The target is Sjogren's syndrome/scleroderma autoantigen 1 (Autoantigen p27), from Archaea.

Target sequence: MELMRRGATLLSETCPTCGGIMLRYKGVTFCPRCSGFTSVEEVEERLRAPGDLLGDLERMIYDGLREDARALRGAKDAEARSASLRLLKEELEVLEILLRIKDRERSSGK

Starting antibody Fv, numbered sequentially along each chain: VH: QVQLKQSGPGLVQPGGSLSITCTVSGFSLTSYAVHWVRQSPGKGLEWLGVIFSGGYTLYNTPFTSRLSINKDNSKSQVFFKMNSLQSNDTAIYYCARDYGEEAGSIAYWGQGTLVTVSA VL: DIQMTQSPVILSVSPGERVSFSCRASQSVFEKLHWYQQRTNGSPRLLIKYADELESGIPSRFSGSGSGTDFTLSINSVESEDIADYYCQQVFLLPFTFGAGTKLELK

Predicted starting complex, target first:
């Protein structure tokens, strides 16, 4: 509840480890029980931690695309609309690069 | 085709219990959450609770003591049980699947089950 | 609980007219607001997600706008099949809550 009040979104899926709820905040998907996160600040700190970088980046780009598409729909003037479209374009270009990298990794696994 | 089919209407005496079976097809209960919502003249549409793909349940606070949602994934069935019904529980009860990913976008609804609590 | 207030209670219009439905939240729900259509004897049908995202299969004459506390559903040219009740729903906090609805009818 407190995390949702701060902007975390409840997901339809459950935690594969404990079966509890799953939340998403700023592109990070987590189980509150397993992660121990009690604040959005802890989730933001997790964003900076190293890990599966390509997987993390892909998730962040998809979440950013969703967020920025919503912002585009809410744009009140031409300047806000243009800024949103530019950001979406840049995110799609990054996603294309990531998918090409992942495709090369799959191919080079031979 | 996604479908949710609910067991038929019920007449319940005050203090009695309600059981509704929601049989789903076109999707797996292991992949999607199922919500329960009722619609009454007094309170309109009212979210009652949810059973998630993994079986975890959340209930709207006024119903926590008398509502139980369970499922059988292999039979593609969700079971709604509510106890201690009174006249203000007269409503159409729906099971509904959310869209997926984010909870609450309720895209697929059952046909509804009219439940009447006789005075 | 977040209260959702819809107005007016009834909208009476002629075919081809533009119509707008109002929904207000008792506190900001950001863009986490959905719209549903319910025809007589039917189940609710999802129209709009997240204030302005048109659901697949919904005619383009439907649109949504707003954020925060004030939201609008619009039909730019009403057709007879649009006669129904319309509900907003917030998905920002549990419990998810619905407005009382606005009835659309033809003159």
């Amino acid at each position: 509840m407190e995390l949702m009040r701060r902007g975390a979104t409840l997901l339809s899926e459950t935690c594969p480890t404990c079966g509890g709820i799953m939340l998403r905040y700023k592109g990070v998907t987590f189980c509150p029980r397993c992660s121990g996160f009690t604040s959005v600040e802890e989730v933001e700190e997790r964003l900076r931690a190293p890990g599966d970088l390509l997987g993390d980046l892909e998730r962040m780009i998809y979440d950013g695309l969703r967020e920025d598409a919503r912002a585009l729909r809410g744009a009140k003037d031409a300047e806000a609309r243009s800024a949103s479209l530019r950001l979406l374009k840049e995110e799609l270009e990054v996603l294309e690069i990531l998918l090409r990298i992942k495709d090369r990794e799959r191919s080079s696994g031979k | 085709q996604v479908q949710l089919k609910q067991s038929g209407p019920g007449l319940v005496q005050p203090g009695g219990s309600l059981s509704i079976t929601c049989t789903v097809s076109g999707f797996s209960l292991t992949s999607y959450a199922v919500h329960w919502v009722r619609q009454s003249p007094g309170k309109g549409l009212e979210w009652l609770g949810v059973i998630f793909s993994g079986g975890y349940t959340l209930y709207n606070t006024p119903f926590t003591s008398r509502l139980s949602i369970n499922k059988d994934n292999s039979k593609s069935q969700v079971f709604f049980k509510m106890n201690s019904l009174q006249s203000n529980d007269t409503a159409i009860y729906y099971c509904a699947r959310d869209y997926g990913e984010e909870a609450g976008s309720i895209a697929y609804w059952g046909q509804g089950t009219l439940v009447t609590v006789s005075a | 609980d977040i209260q959702m207030t819809q107005s007016p209670v009834i909208l009476s219009v002629s075919p081809g007219e533009r119509v707008s439905f109002s929904c207000r939240a008792s506190q900001s729900v950001f863009e986490k607001l959905h719209w549903y259509q319910q025809r007589t004897n039917g189940s609710p049908r999802l129209l709009i997600k997240y204030a302005d995202e048109l659901e697949s299969g919904i005619p383009s004459r439907f649109s949504g706008s707003g954020s925060g506390t004030d939201f609008t559903l619009s039909i730019n040219s009403v057709e007879s099949e649009d006669i129904a009740d319309y509900y907003c729903q917030q998905v920002f906090l549990l419990p998810f809550t619905f407005g009382a609805g606005t009835k659309l009818e033809l003159k």

All structures and effects described here are unverified predictions from a structural model, not measurements.

Problem: Light Leu93, in CDR-L3, rests against target Met4 and Arg5. Is p.Leu93Trp predicted to improve binding over the starting design?

Solution: No, a regression is predicted. The mutant cannot be placed reliably on the target, but the large indole may be too bulky beside this helix. The starting design remains the template, the best design so far.

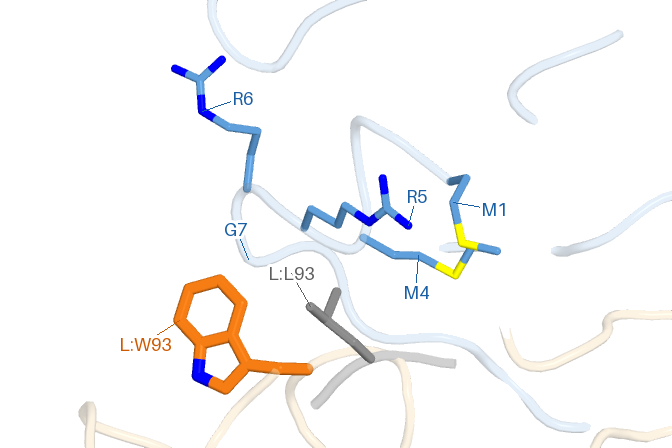
Light p.Leu93Trp near target Met4 and Arg5, with the old side chain gray, the new one orange and target residues blue. Only one of the repeated predictions is pictured each time, with dashes for its possible hydrogen bonds; the discussion ignores those that don't recur across predictions.

Problem: The backbone of heavy Gly54 hydrogen-bonds to target Thr14, heavy Asp98 hydrogen-bonds to target Ser12, and heavy Glu102 touches target Thr9 and forms a salt bridge with target Arg24. Are p.Gly54Ala, p.Asp98Phe and p.Glu102Asp together likely to harm binding?

Solution: Yes, they are likely very harmful, and none is kept. No dependable pose emerges. Restricting a flexible glycine, exchanging a polar group for a ring or shortening an acid's reach could each be responsible.

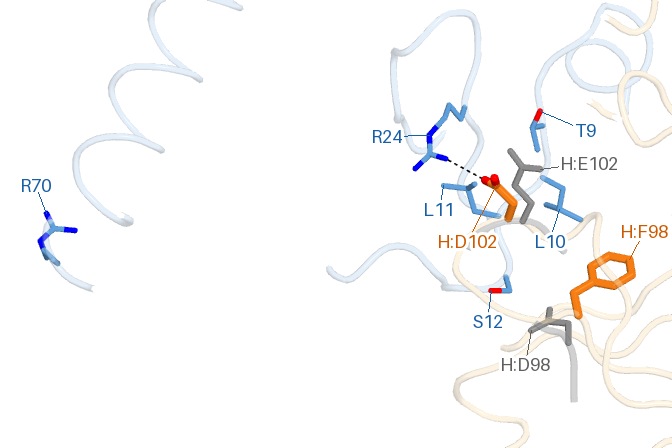
Heavy p.Glu102Asp and p.Asp98Phe with target Thr9, Ser12 and Arg24.

Problem: Heavy Glu102 pairs with target Arg24, light Asp52 has no lasting target contact, and light Phe92 lies against target Arg5. Are heavy p.Glu102Lys, light p.Asp52Asn and light p.Phe92Gln expected to increase affinity?

Solution: No; little change is expected, and the template stays. Heavy Lys102 loses the salt bridge but still touches target Thr9 and gains a backbone hydrogen bond to target Ser12. Light Gln92 bonds to the backbone of target Met4, while light Asn52 makes no steady contact. The new bonds may offset the lost charge pair.

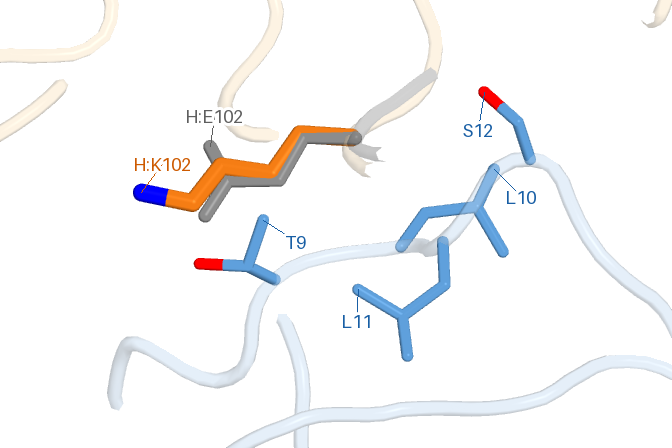
Heavy p.Glu102Lys beside target residues Thr9 to Ser12.

Problem: Light Glu31, in CDR-L1, makes no steady contact with the target. How does p.Glu31Gln look for binding?

Solution: Unremarkable, with predicted binding about the same, so it is not adopted. The glutamine finds no partner either, and removing a charge here probably matters little. Heavy Ala33 loses touch with target Ser12, to no evident effect.

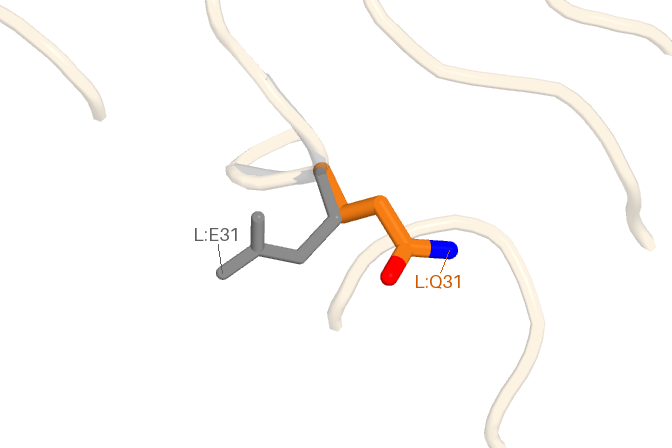
Light p.Glu31Gln, with no target residue close enough to be drawn.

Problem: Light Glu53, in CDR-L2, also lacks a stable target contact. Is p.Glu53Asp predicted to be a gain-of-affinity replacement?

Solution: No, modelled affinity is essentially unchanged, and the template stands. Aspartate keeps the charge on a shorter side chain and likewise engages nothing, which probably explains the indifference.

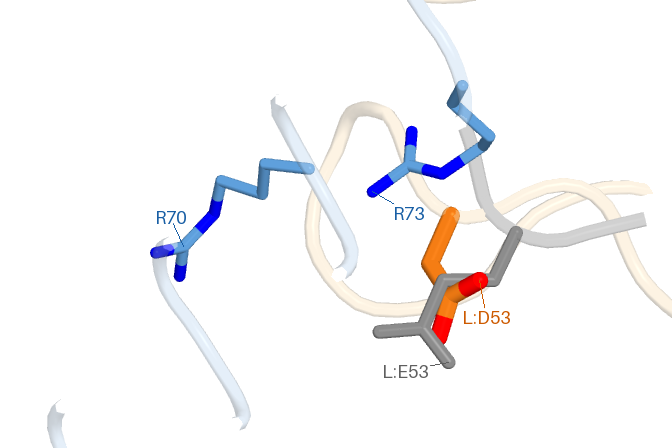
Light p.Glu53Asp with target Arg70 and Arg73.

Problem: Heavy Ser53 only grazes target Ser12, Glu13 and Thr14. Heavy Ala103 touches target Leu10, and their backbones share a hydrogen bond. Do p.Ser53Thr and p.Ala103Val confer improved recognition in the model?

Solution: Yes, predicted recognition improves, and this mutant becomes the template. Heavy Thr53 hydrogen-bonds to the backbone of target Ser12 and nestles against that residue and target Glu13. Heavy Val103 keeps its backbone bond and now covers target Leu10, Leu11 and Ser12. Heavy Asp98 gives up its bond to target Ser12, while the backbone of heavy Gly100 gains one. Slightly larger, branched side chains seem to fill space along this target loop, though the credit cannot be divided.

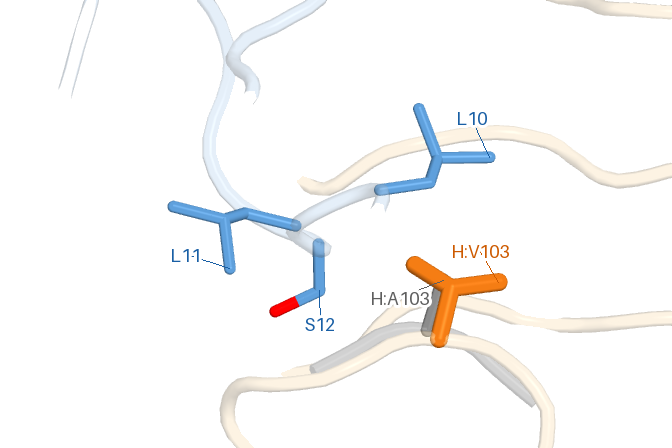
Heavy p.Ala103Val beside target Leu10, Leu11 and Ser12.

Problem: Heavy Tyr56, in CDR-H2, lies over target Gly20 and Ile21. Does p.Tyr56Leu represent an improvement in predicted binding?

Solution: Yes, an improvement is predicted, and it joins the template. Leucine keeps both contacts and adds target Thr14, while light Lys32 gains hydrogen bonds to the backbone of target Gly7 and Ala8. In this setting, a compact hydrophobic side chain may let the whole antibody settle more closely.

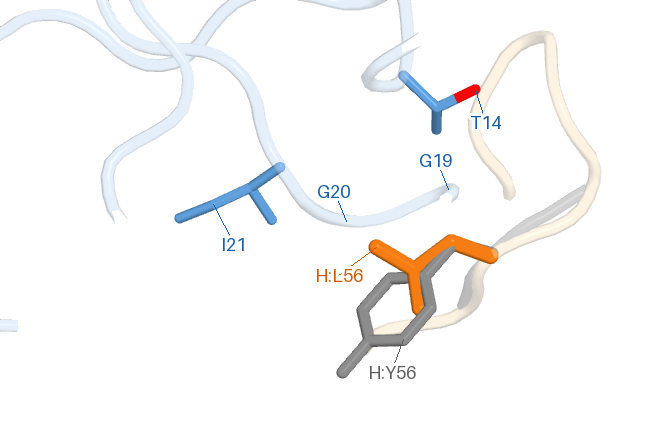
Heavy p.Tyr56Leu with target Thr14, Gly20 and Ile21.

Problem: Heavy Ala33 again touches target Ser12. Heavy Thr53 bonds to the backbone of target Ser12 and Thr14 and contacts target Glu13. Are p.Ala33Leu and p.Thr53Gly likely to be harmful to binding?

Solution: No, the pair is likely neutral, and it is not carried forward. Heavy Leu33 still touches target Ser12, but heavy Gly53 lets go of the target and the neighbouring CDR-H2 residues lose contacts too. Gains elsewhere may compensate: heavy Gly100 reaches target Ser12, heavy Glu102 leans on target Arg24, and light Leu94 meets target Leu10.

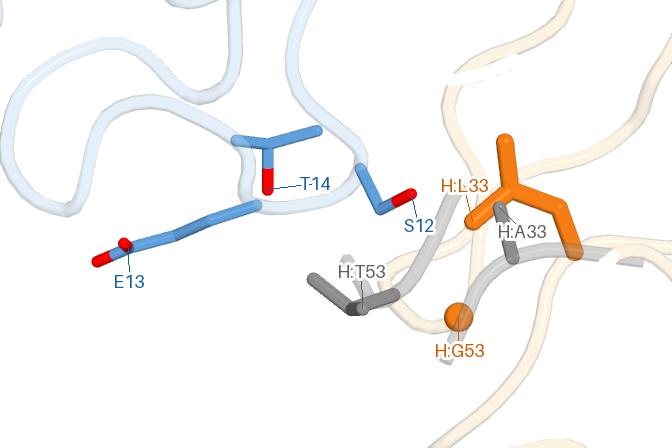
Heavy p.Thr53Gly and p.Ala33Leu with target Ser12, Glu13 and Thr14.

Problem: Light Phe30 has no steady target contact, and light Tyr50 just brushes target Thr9. Are p.Phe30Ile and p.Tyr50Phe expected to increase affinity?

Solution: No; a decrease is expected, so both are dropped. Neither new residue holds the target, and heavy Ala33 and Thr53 lose contact with target Ser12 and Glu13, respectively. These small changes do not clearly explain the decline.

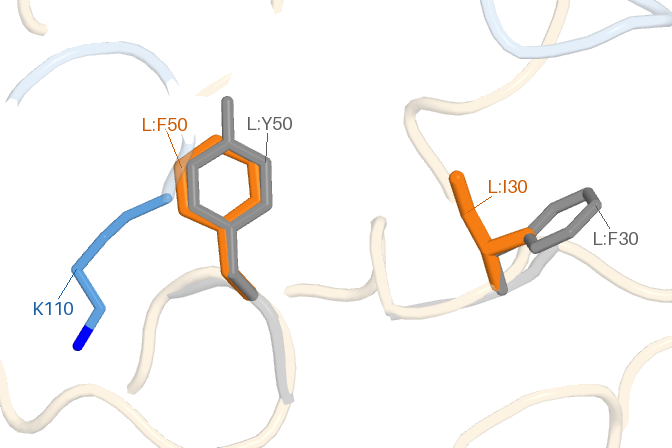
Light p.Tyr50Phe and p.Phe30Ile with target Lys110.

Problem: Heavy Gly54 bonds through its backbone to target Thr14, and light Leu94 skims target Met4 and Leu10. How do heavy p.Gly54Tyr and light p.Leu94Gln look for binding?

Solution: Very poor; predicted binding deteriorates sharply, and the template is retained. The model finds no trustworthy placement. Both mutants that replace heavy Gly54 fare badly, suggesting that this turn needs glycine, but neither isolates it. A polar glutamine beside hydrophobic target residues could also be costly.

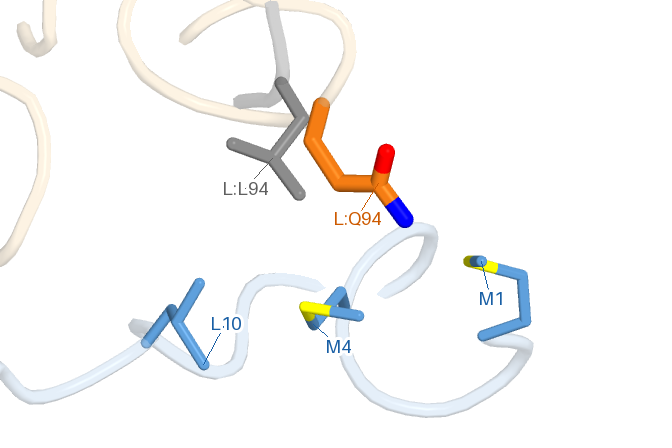
Light p.Leu94Gln near target Met1, Met4 and Leu10.

Problem: Heavy Phe52, in CDR-H2, spreads across target Leu10, Leu11, Ser12 and Thr14. Is p.Phe52Leu a gain-of-affinity replacement in the model?

Solution: Yes, predicted affinity improves, making this the new template. Leucine touches only target Ser12 and Thr14, but heavy Leu58 now meets target Leu10 and Ile21, and heavy Gly100 bonds to target Ser12. Although a few other contacts fade, removing the ring may let neighbouring residues fit the target better.

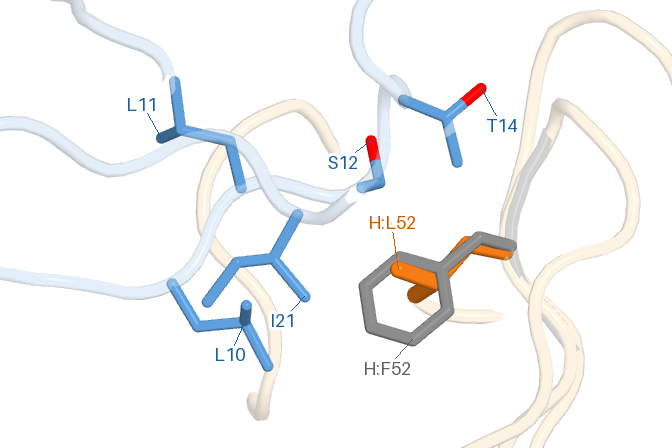
Heavy p.Phe52Leu with target Leu10, Ser12, Thr14 and Ile21.

Problem: Heavy Leu52 contacts target Ser12 and Thr14, heavy Leu58 contacts target Leu10 and Ile21, and light Phe92 contacts target Arg5. Do heavy p.Leu52Trp, heavy p.Leu58Ile and light p.Phe92Tyr confer improved recognition in the model?

Solution: No, predicted recognition worsens greatly, and all are discarded. The pose is too uncertain to read contacts from. Tryptophan may crowd the target loop, but the other replacements could share the blame.

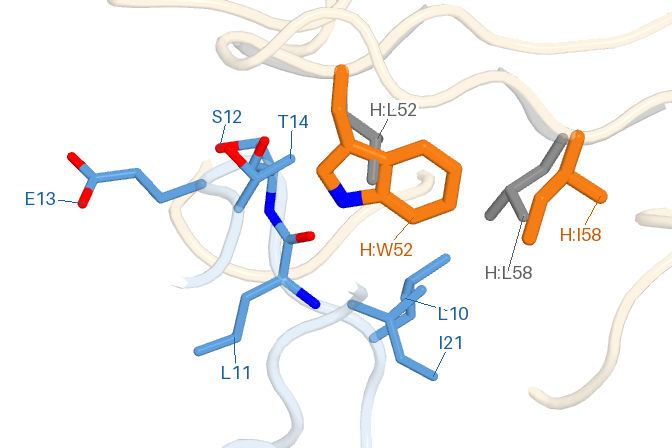
Heavy p.Leu52Trp and p.Leu58Ile, laid onto the template's pose, with target Leu10, Ser12, Thr14 and Ile21.

Problem: Heavy Glu101, in CDR-H3, hydrogen-bonds through its backbone to target Ser12 and forms a salt bridge with target Arg24. Is p.Glu101Tyr predicted to improve binding?

Solution: No, a regression is predicted, and glutamate stays. Tyrosine preserves the backbone bonds and lies against target Leu11 and Arg24, but cannot form the salt bridge. The added packing apparently fails to make up for the missing negative charge.

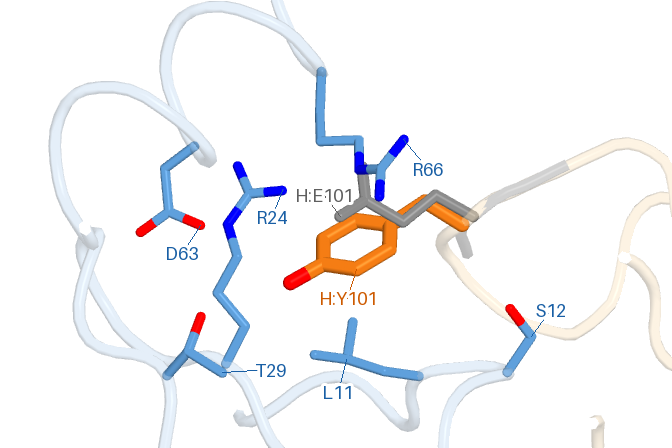
Heavy p.Glu101Tyr with target Leu11, Ser12 and Arg24.

Problem: Heavy Leu56 now touches target Gly20 and Ile21. Is p.Leu56Tyr, restoring the original residue, likely to be harmful to binding?

Solution: No, it is likely neutral, and leucine stays in the template. Tyrosine touches the same residues, although heavy Leu58 loses target Ile21 and light Lys32 loses its bond to target Gly7. Leucine's earlier advantage seems to depend on context: it arose alongside heavy Phe52, when heavy Leu56 also reached target Thr14.

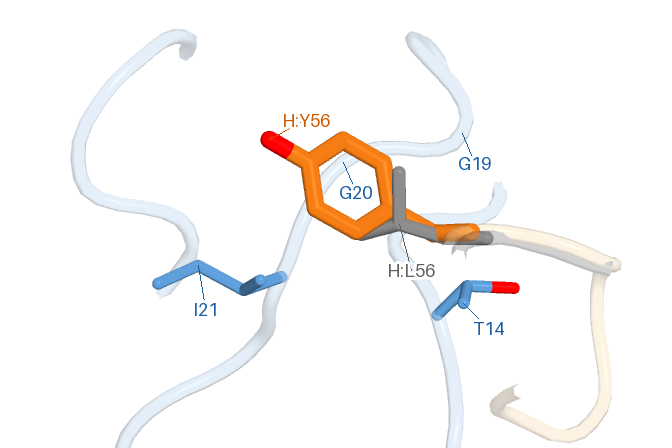
Heavy p.Leu56Tyr with target Thr14, Gly20 and Ile21.

Problem: Heavy Leu52 sits against target Ser12 and Thr14. Is p.Leu52Ile expected to increase affinity?

Solution: No; a large decrease is expected, and the template is unchanged. No reliable complex is predicted. Isoleucine matches leucine in size but branches next to the backbone, which leucine and phenylalanine do not, so shape is the likely difficulty.

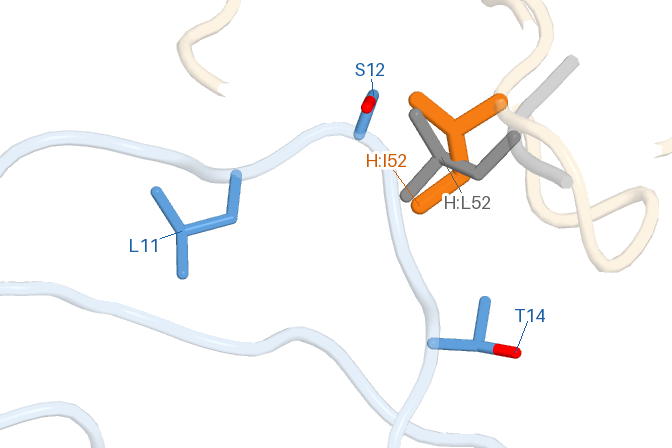
Heavy p.Leu52Ile beside target Leu11, Ser12 and Thr14.

Problem: Heavy Ser31 has no lasting target contact, heavy Glu101 engages target Ser12 and Arg24, and light Phe92 rests on target Arg5. How do heavy p.Ser31Lys, heavy p.Glu101Asp and light p.Phe92His look for binding?

Solution: Promising: predicted binding improves, and all enter the template. Heavy Asp101 keeps the backbone bonds and salt bridge, light His92 still meets target Arg5, and heavy Lys31 only brushes target Ser12. Light Phe30 and Lys32 gain contacts with target Gly7 and Ala8, respectively, while heavy Leu58 loses its hold. A small shift in seating may explain the gain, which cannot be assigned to any one replacement.

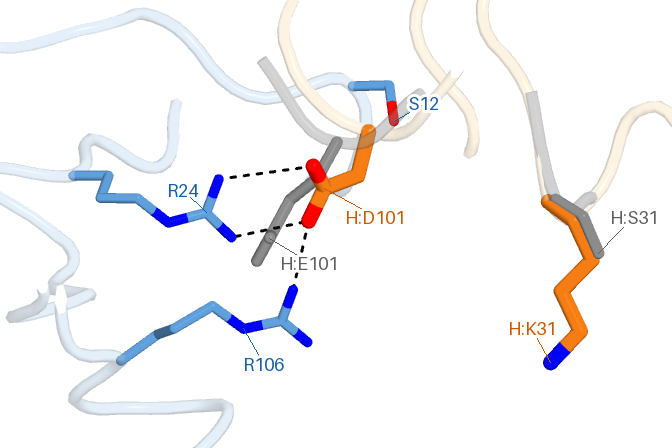
Heavy p.Glu101Asp and p.Ser31Lys with target Ser12, Arg24 and Arg106.

Problem: Heavy Val103 shares a backbone bond with target Leu10 and covers target Leu10 to Ser12, while light Leu94 grazes target Leu10. Are heavy p.Val103Met and light p.Leu94Met predicted to give a gain of affinity?

Solution: No, they reduce predicted affinity and are not kept. Heavy Met103 retains the backbone bond but loses target Leu11, while light Met94 makes firmer contact with target Leu10. Long, flexible methionine may fit less snugly than valine, though either replacement could be responsible.

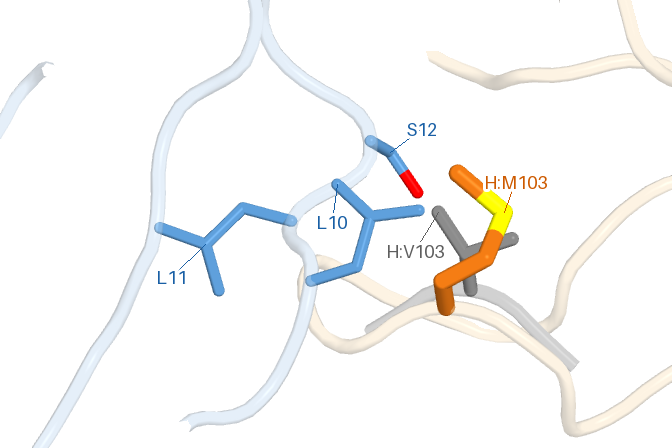
Heavy p.Val103Met beside target Leu10, Leu11 and Ser12.

The best design carries heavy p.Ser31Lys, p.Phe52Leu, p.Ser53Thr, p.Tyr56Leu, p.Glu101Asp and p.Ala103Val, with light p.Phe92His. It is predicted to bind far better than the start, and its modelled interface is moderately confident.

Final sequence: VH: QVQLKQSGPGLVQPGGSLSITCTVSGFSLTKYAVHWVRQSPGKGLEWLGVILTGGLTLYNTPFTSRLSINKDNSKSQVFFKMNSLQSNDTAIYYCARDYGDEVGSIAYWGQGTLVTVSA VL: DIQMTQSPVILSVSPGERVSFSCRASQSVFEKLHWYQQRTNGSPRLLIKYADELESGIPSRFSGSGSGTDFTLSINSVESEDIADYYCQQVHLLPFTFGAGTKLELK

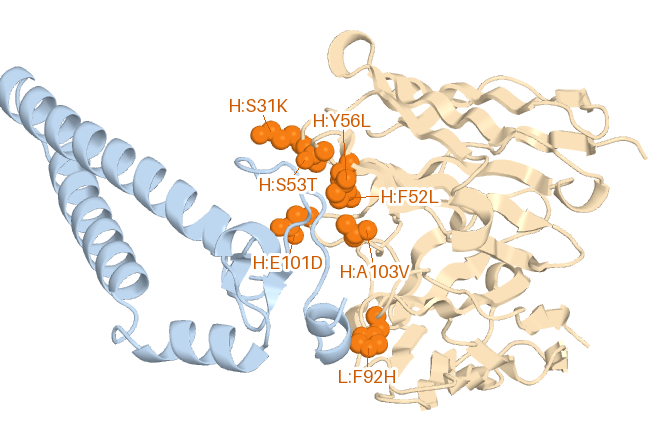
The whole final complex, with the target pale blue, the binder pale orange and side chains that differ from the start as orange spheres.

The predictions favor a binder that grips the target loop from Gly7 to Thr14 with backbone hydrogen bonds and modestly sized side chains. In the heavy chain, that means leucine at 52, glycine at 54, and threonine at 53 together with valine at 103. Heavy 56 takes leucine or, once heavy 52 is leucine, tyrosine over target Gly20 and Ile21. Heavy 101 favors an acid facing target Arg24, while the charge at heavy 102 appears more negotiable. In the light chain, the favored design keeps Lys32 bonded to target Gly7, Ala8 and Thr9, with His92 and Leu93 against the target helix at Met4 and Arg5.

The predictions argue against isoleucine at heavy 52, tyrosine at heavy 101 and tryptophan at light 93. On weaker evidence from combined mutants, they also discourage replacing heavy Gly54, putting tryptophan at heavy 52 or methionine at heavy 103, and altering light Phe30 and Tyr50 together. Conservative replacements at light 31 and 53, which do not engage the target, offer little.